The target is the LpdD-like chaperone-like domain-containing protein from Clostridia, possibly just one domain of it.

Target sequence: METDNFWEIKKKLTFTEICVEVRRLGDDYHILVSGGECPHIGCTVLAIPRPSLDGSGKMSSTASVLNVTGHKDEEVCRYLAEKVSAGKKTTVVCTGGIHMDGITKEQIAEIVEAMRIIAGEIVDK

Starting minibinder: MTLKEYVKKLLDAVDDLDVSDEEKAEIKARIRRRGREEAGKEMTFLDILIMFYFDLMAFDGVTLEQAQAALDSAGFTDEAVNKAADEAVNN

This is the structural model for those sequences.
Amino acid sequence: METDNFWEIKKKLTFTEICVEVRRLGDDYHILVSGGECPHIGCTVLAIPRPSLDGSGKMSSTASVLNVTGHKDEEVCRYLAEKVSAGKKTTVVCTGGIHMDGITKEQIAEIVEAMRIIAGEIVDK
Amino acid sequence: MTLKEYVKKLLDAVDDLDVSDEEKAEIKARIRRRGREEAGKEMTFLDILIMFYFDLMAFDGVTLEQAQAALDSAGFTDEAVNKAADEAVNN
């Protein structure tokens, strides 16, 4: 059940389905990502917004990472946490992972594009 | 090939992206930073590929096609990726 402070984004790929659950905690966001046959918590990332150091006035974020299973889940969780934190200018935690056993280059590209689209949907909502 | 060597190859490939010189510099800065953060850690070929995909796609000016071309140029060809995926499954 979706509310103003809790909703889901689902993206069906050629080989899996990605589910991203978004929960607002005041102005902050807690995000849970899952995908594939073996849902799991592979990583937790905390992102805090920070003005970019290049002087442009653009927003960036700083991430802290706790890994459970390894680097692949880290990259997924990091991407969402960083993008949403910078876009919403607030604290974000992203936890979860995507099952990627036997993944091809094309399937990796599908995941990366889906994460870009999902991050944009969260930031624009 | 080591993470450090892949980083050098990807940095060279960024020069061919169809984005501004400022964006190229920002992309390279991220690639260098992430490479330093992961230095000394054990990363598989596929781990590095996924990190590099997200490094490039973090920038809205980079299309998926451009990212794929840069990764091919850096040594992540279909043949190399398929070989790494087969080895991960222990074929």
């Amino acid at each position: 059940m979706e509310t103003d402070n809790f909703w889901e984004i689902k993206k069906k790929l050629t080989f899996t389905e990605i589910c991203v659950e978004v929960r607002r905690l005041g102005d902050d966001y807690h995000i849970l990502v899952s995908g594939g046959e073996c849902p799991h918590i592979g990583c937790t990332v905390l992102a805090i917004p920070r003005p970019s150091l290049d002087g442009s006035g653009k927003m960036s974020s700083t991430a802290s990472v706790l890994n459970v299973t390894g680097h692949k889940d880290e990259e997924v969780c990091r991407y969402l946490a960083e993008k949403v934190s910078a876009g919403k200018k607030t604290t974000v935690v992203c936890t979860g992972g995507i099952h990627m056993d036997g993944i091809t280059k094309e399937q990796i590209a599908e995941i990366v594009e889906a994460m870009r689209i999902i991050a944009g949907e969260i930031v624009d909502k | 090939m080591t993470l450090k060597e892949y980083v050098k190859k990807l940095l060279d490939a960024v020069d061919d992206l169809d984005v501004s010189d400022e964006e190229k510099a920002e992309i390279k800065a991220r690639i260098r930073r992430r490479g330093r953060e992961e230095a000394g850690k054990e990363m598989t070929f596929l781990d590095i590929l996924i990190m590099f995909y997200f490094d490039l796609m973090a920038f809205d000016g980079v299309t998926l096609e451009q990212a794929q071309a840069a990764l091919d140029s850096a040594g992540f060809t279909d043949e190399a990726v398929n070989k790494a995926a087969d080895e991960a499954v222990n074929n």

All structures and effects on binding described here come from computation, not from measurement.

Round 1 tries E38→M in the binder's second helix, where the glutamate hydrogen bonds to target H71 and sits near the similarly charged E74. The substitution is predicted to leave binding about the same, so it is not kept. Methionine rests against H71, while binder K41 loses its contact with that histidine. Removing a repulsion may roughly pay for the lost interactions.

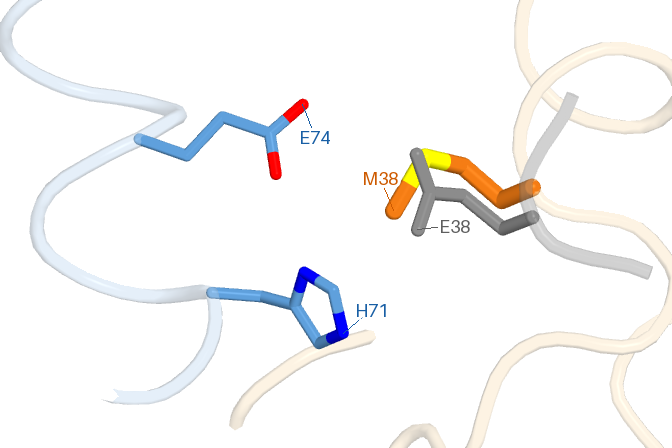
E38→M beside target H71 and E74, with the old side chain in gray, the new one in orange and target residues in blue. Only one of the repeated predictions is pictured each time, with dashes for its possible hydrogen bonds; some don't hold up in repeat predictions, and the text doesn't count them.

Round 2 makes Y53→H in the third helix, replacing a tyrosine that lies against target I108, A109 and V112. This is predicted to strengthen binding, and the H53 variant becomes the working design. Of those partners, histidine keeps only V112. Binder L64 shifts from target A109 to E113, and binder E22 and D55 come near the target's acidic D54 and E75, respectively. These contacts do not explain the gain, though a smaller ring may let the helix settle more comfortably.

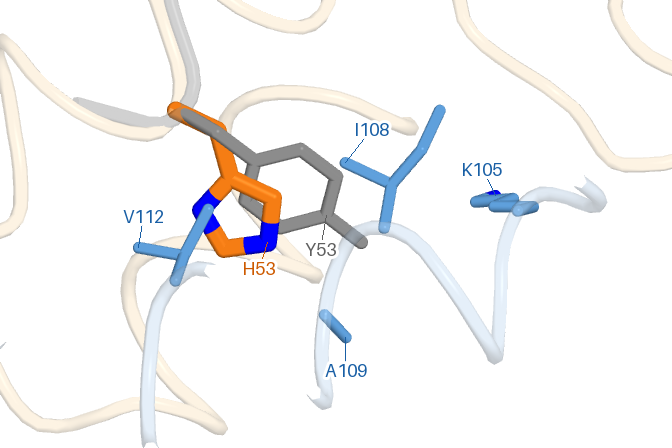
Y53→H with target K105, I108, A109 and V112.

Round 3 tests E38→Q. In the working design, the glutamate's only notable relationship with the target is its closeness to the negative E74. The variant scores level with that design and is set aside. Glutamine is similar in size but uncharged, and it just grazes H71 and E74, which suggests the repulsion costs little.

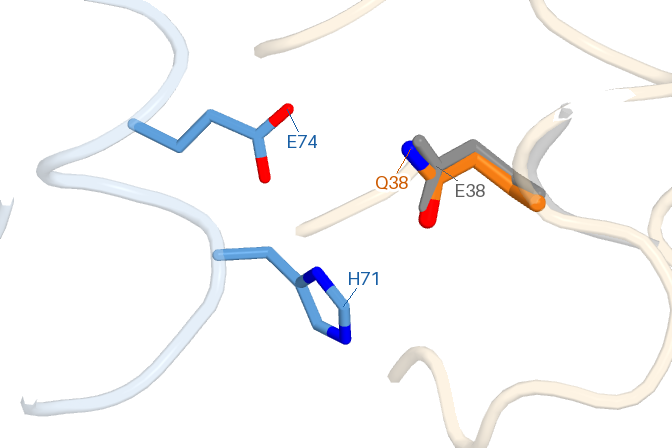
E38→Q with target H71 and E74.

In round 4, T77→S alters a binder loop residue that only brushes target K105. The computed effect is negligible, and threonine stays. Serine makes the same faint contact, so the methyl group that distinguishes the two probably does little at the interface.

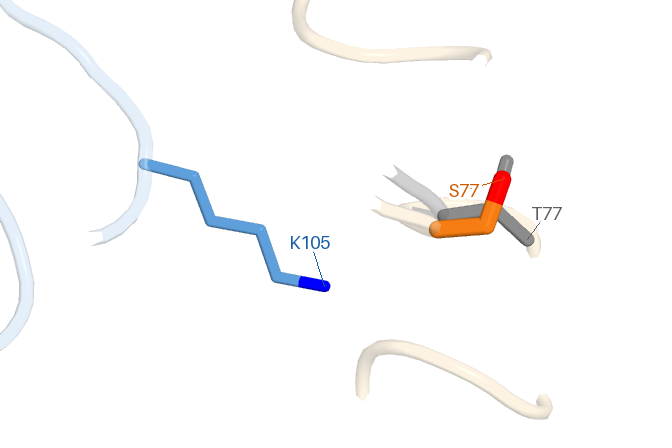
T77→S next to target K105.

Round 5 brings E26→L to the second helix, where the glutamate lies near another acid, target D54. The substitution is predicted to be harmless but no help, and is not adopted. Leucine removes the like-charge pairing yet hardly reaches D54, so it seems to offer no useful packing in this polar area.

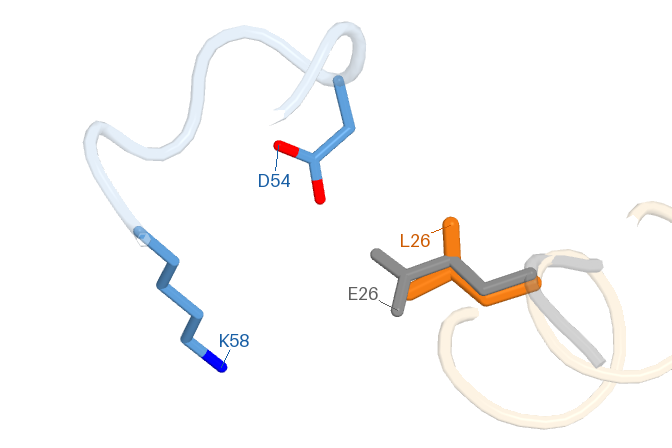
E26→L with target D54 and K58.

Round 6 is F54→V, in the third helix. The phenylalanine nestles among target E75, V76, Y79, V112 and M115. Valine is predicted to weaken binding, so F54 remains. The short side chain still meets Y79 and V112 but no longer reaches E75, V76 or M115. Binder I50 picks up target M100 and binder M57 picks up E113, without making up the difference. The likely cause is an underfilled hydrophobic pocket, perhaps compounded by valine's modest liking for helices.

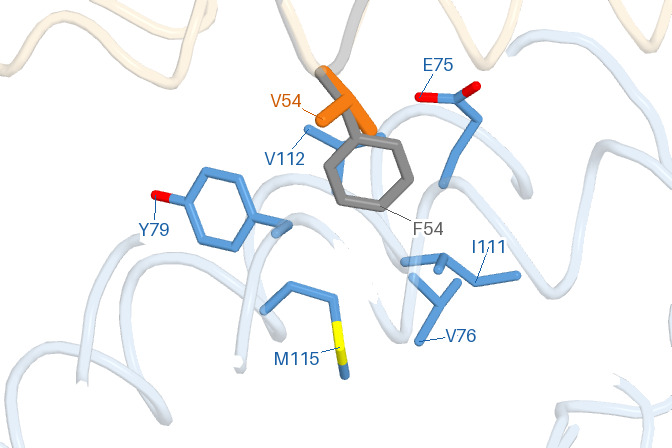
F54→V amid target E75, V76, Y79, I111, V112 and M115.

Round 7 tries A58→S near the end of the same helix, where alanine has a backbone hydrogen bond with target K83. Predicted binding is essentially unchanged, and alanine is retained. Serine preserves that bond and adds a contact with Y79, which is apparently too minor to matter.

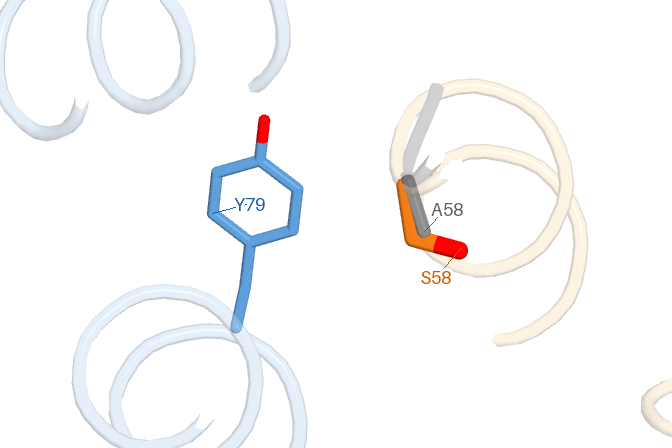
A58→S beside target Y79.

Round 8 places E37→P in the second helix, at a glutamate that is only just in reach of target R78. The variant scores below the working design and is dropped. Proline has no stable contact with the target. Along the same helix, binder R34 loses its salt bridge to E74, and R30 and R33 move away from R78. Elsewhere, binder M57 and F59 gain backbone hydrogen bonds with R116. Since the glutamate touched so little, the penalty more likely comes from the backbone: proline lacks the amide hydrogen that a helix needs and tends to bend it.

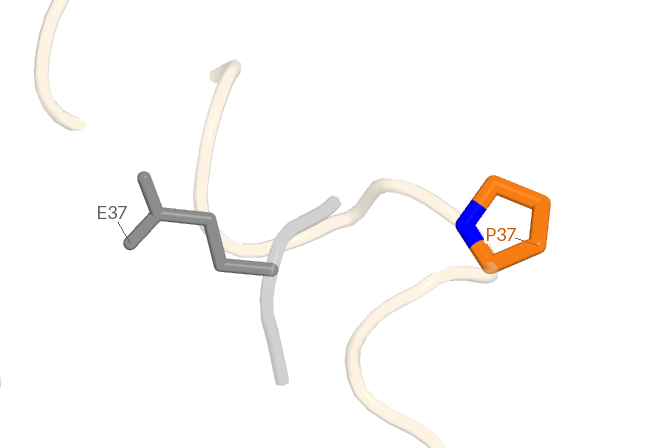
E37→P, with the old binder laid onto the new pose and no target residue close enough to be drawn.

Round 9 makes F54→P, again replacing the ring that contacts target E75, V76, Y79, V112 and M115. Binding is predicted to weaken greatly, and the phenylalanine stays. Like valine, proline reaches only Y79 and V112. This time the binder's K41 and E42 also lose their hold on target H71. Proline probably both leaves the pocket underfilled and distorts the main binding helix, which would explain why it fares worse than valine.

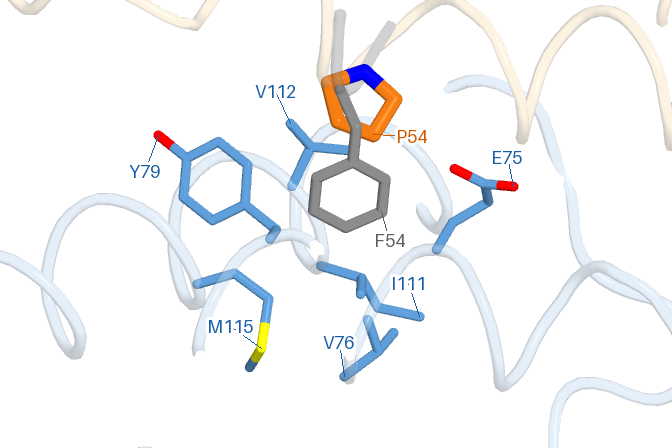
F54→P amid target E75, V76, Y79, I111, V112 and M115.

Round 10 moves to the fourth helix with Q68→L, where glutamine skims target A109. The two designs score about equally, so nothing is carried forward. Leucine makes only glancing contact with K105 and A109, and is presumably too peripheral to bury much of its hydrophobic surface.

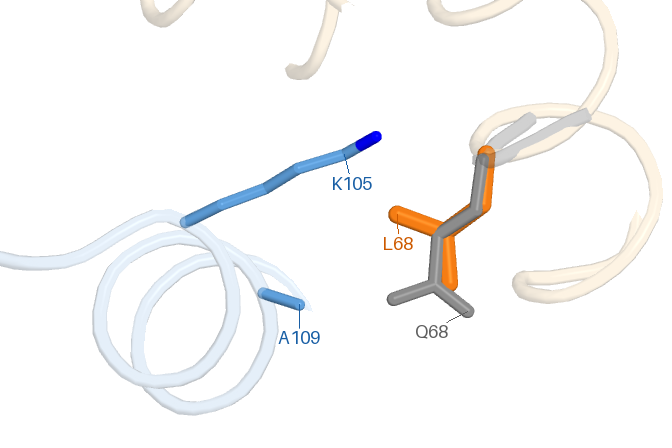
Q68→L with target K105 and A109.

Round 11 tests E38→Y, putting an aromatic ring in place of the acid near target E74. No real change in binding is predicted, and E38 is kept. Tyrosine lies against H71 and E74 and hydrogen bonds to the latter. Binder E37 gains a salt bridge with R78 but also approaches E74, and binder K41 lets go of H71. With methionine, glutamine and tyrosine all neutral, position 38 looks like a tolerant spot where gains and losses are small or cancel.

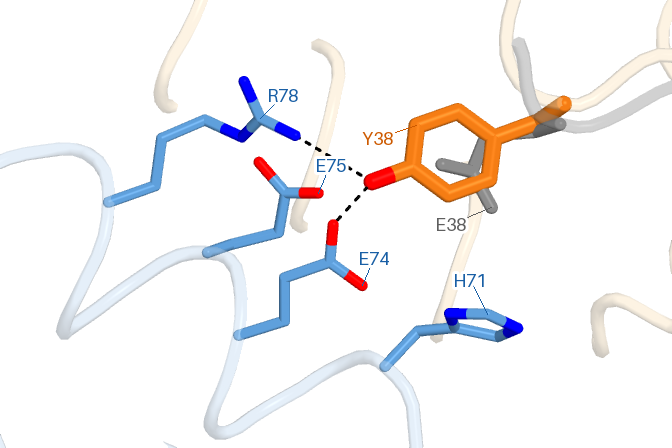
E38→Y with target H71, E74, E75 and R78.

In round 12, D78→G removes a side chain from the binder's fifth helix. The aspartate forms a salt bridge with target K105 but also sits near the acidic E106. The predicted effect is neutral, and the working design stands. Glycine scarcely touches K105. An attraction and a repulsion disappear together and may offset each other.

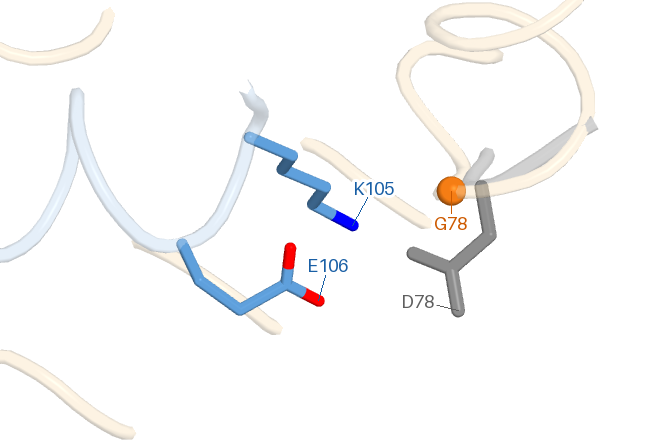
D78→G with target K105 and E106.

Round 13 tries Q68→F at the glutamine that lightly touches target A109. The variant scores neither above nor below the working design and is not taken up. The ring does pack against K105 and A109, and binder E26 gains a salt bridge with target K58, while binder L64 loses contact with E113. As with leucine, extra hydrophobic bulk at this edge seems to earn little.

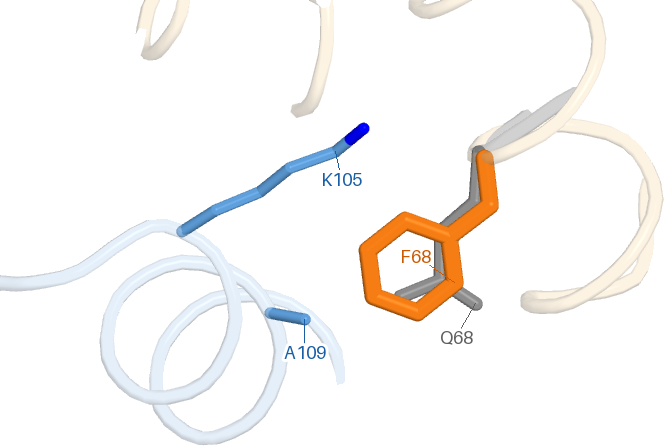
Q68→F with target K105 and A109.

Round 14 makes E42→D in the loop between the second and third helices, where the residue hydrogen bonds to target H71 through its backbone. Computed binding holds steady, and glutamate stays. Aspartate makes the same bond, as one might expect when the side chain is not involved.

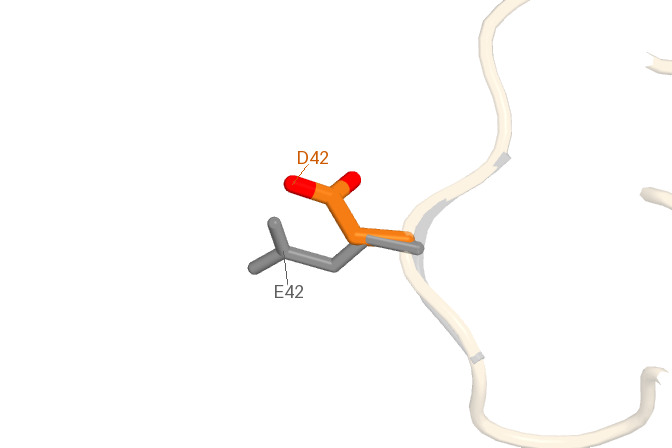
E42→D, with no target residue near enough to be shown.

Round 15 puts E42→L at that same backbone link to target H71. This substitution is predicted to make no appreciable difference and is left out. The hydrogen bond survives with a nonpolar side chain, suggesting that neither length nor charge matters much here.

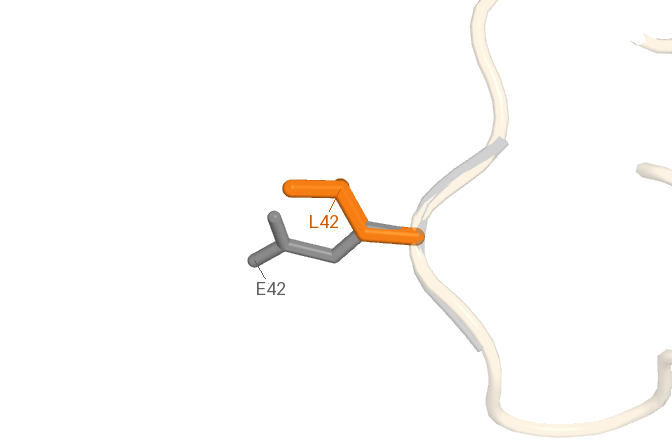
E42→L, with no target residue within drawing distance.

Round 16 changes the next loop residue with M43→P. The methionine rests on target H71. The substitution is predicted to be harmful, so M43 is retained. Proline barely reaches the histidine, binder R34 loses its salt bridge to E74, and binder R30 and R33 withdraw from R78. Lost packing on H71 and a more constrained loop could both contribute, and this variant cannot separate them.

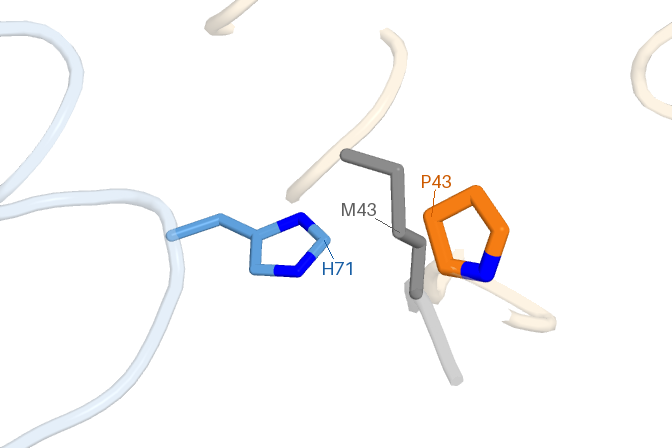
M43→P beside target H71.

Round 17 is R30→G in the second helix, where the arginine forms a salt bridge with target E82 and lies near the positive R78. The result scores on a par with the working design, which stays as it is. Glycine makes no lasting contact, so attraction and repulsion may again cancel. Binder R34 also loses its bridge to E74, while binder E26 gains one to K58. The R34 bridge was lost in rounds 8 and 16 too, so its loss alone is unlikely to explain those penalties.

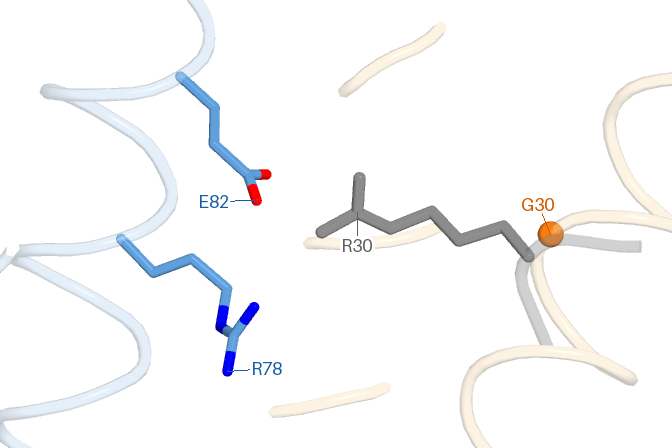
R30→G with target R78 and E82.

Round 18 introduces L49→F in the third helix, where leucine contacts target I108. The substitution is predicted to be helpful and joins H53 in the working design. Phenylalanine keeps I108 and extends to K105. Binder M57 adds packing on E113 and a backbone hydrogen bond with R116, and binder E26 pairs with K58, while binder L64 leaves E113. Those more distant gains also appeared in neutral round 17, so the likelier source of the benefit is the broad ring covering I108 and, plausibly, the nonpolar stem of K105.

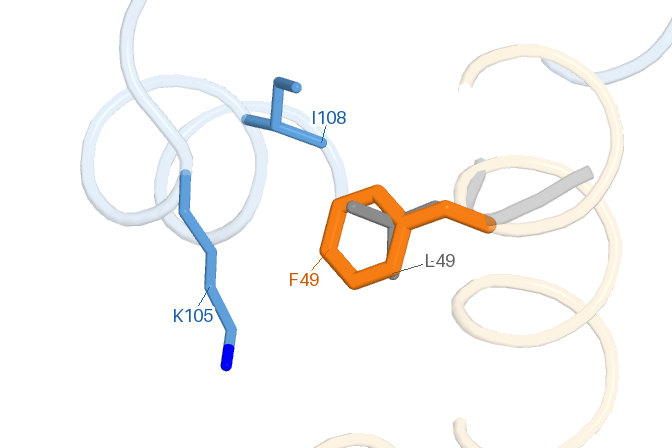
L49→F with target K105 and I108.

Round 19 tries E42→L on the design that now carries F49, with the glutamate still bonded to target H71 by its backbone. Predicted binding hardly moves, and the substitution is not kept. Leucine maintains the bond as it did before, supporting the idea that this position contributes through its main chain.

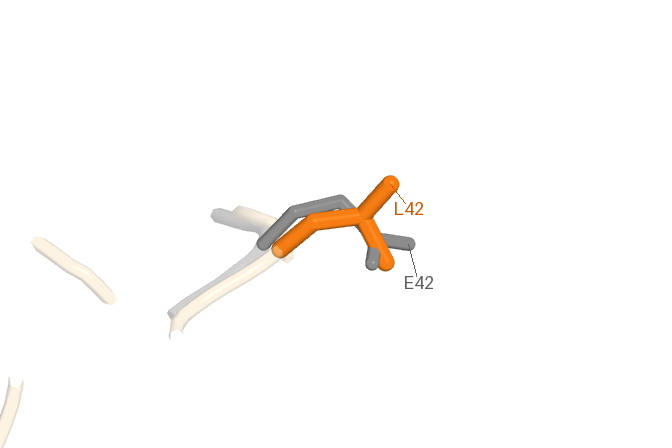
E42→L in the F49 design, with no target residue close enough to appear.

The best design overall carries Y53→H and L49→F. It scores far above the starting design, and its interface is predicted with confidence.

Final sequence: MTLKEYVKKLLDAVDDLDVSDEEKAEIKARIRRRGREEAGKEMTFLDIFIMFHFDLMAFDGVTLEQAQAALDSAGFTDEAVNKAADEAVNN

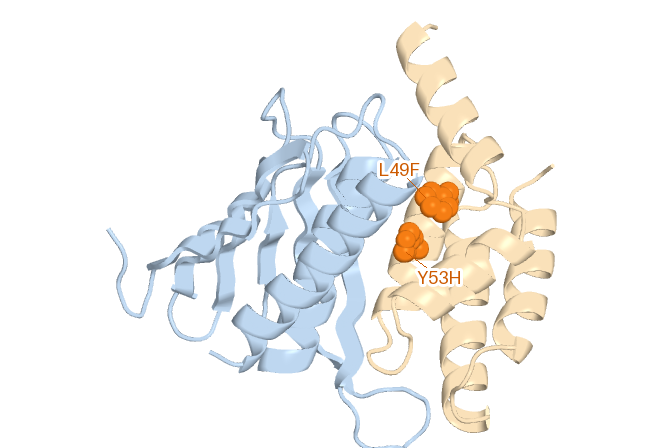
The whole final complex, with the target in pale blue, the binder in pale orange and the side chains changed by Y53→H and L49→F as orange spheres.

For this target, the predictions favor an intact third helix in the binder, laid against the target helices that carry E75 to Y79 and K105 to R116. Binder position 54 wants a large hydrophobic side chain such as phenylalanine, reaching V76, Y79, V112 and M115. Position 49 does better with phenylalanine than leucine against K105 and I108. Bigger is not always preferred, since histidine outscores tyrosine at position 53, beside A109 and V112 in the final model. Methionine at 43 is worth keeping against target H71. Binder I50 and M57 also pack into the interface, and binder D47, D60 and D72 pair with target K72, K83 and K105, respectively, although none of these was varied.

The predictions are largely indifferent to the substitutions tried at binder positions 26, 30, 38, 42, 58, 68, 77 and 78, so an added contact or a removed repulsion there should not be assumed to help. They argue against shrinking F54, and against proline at 37, 43 and especially 54.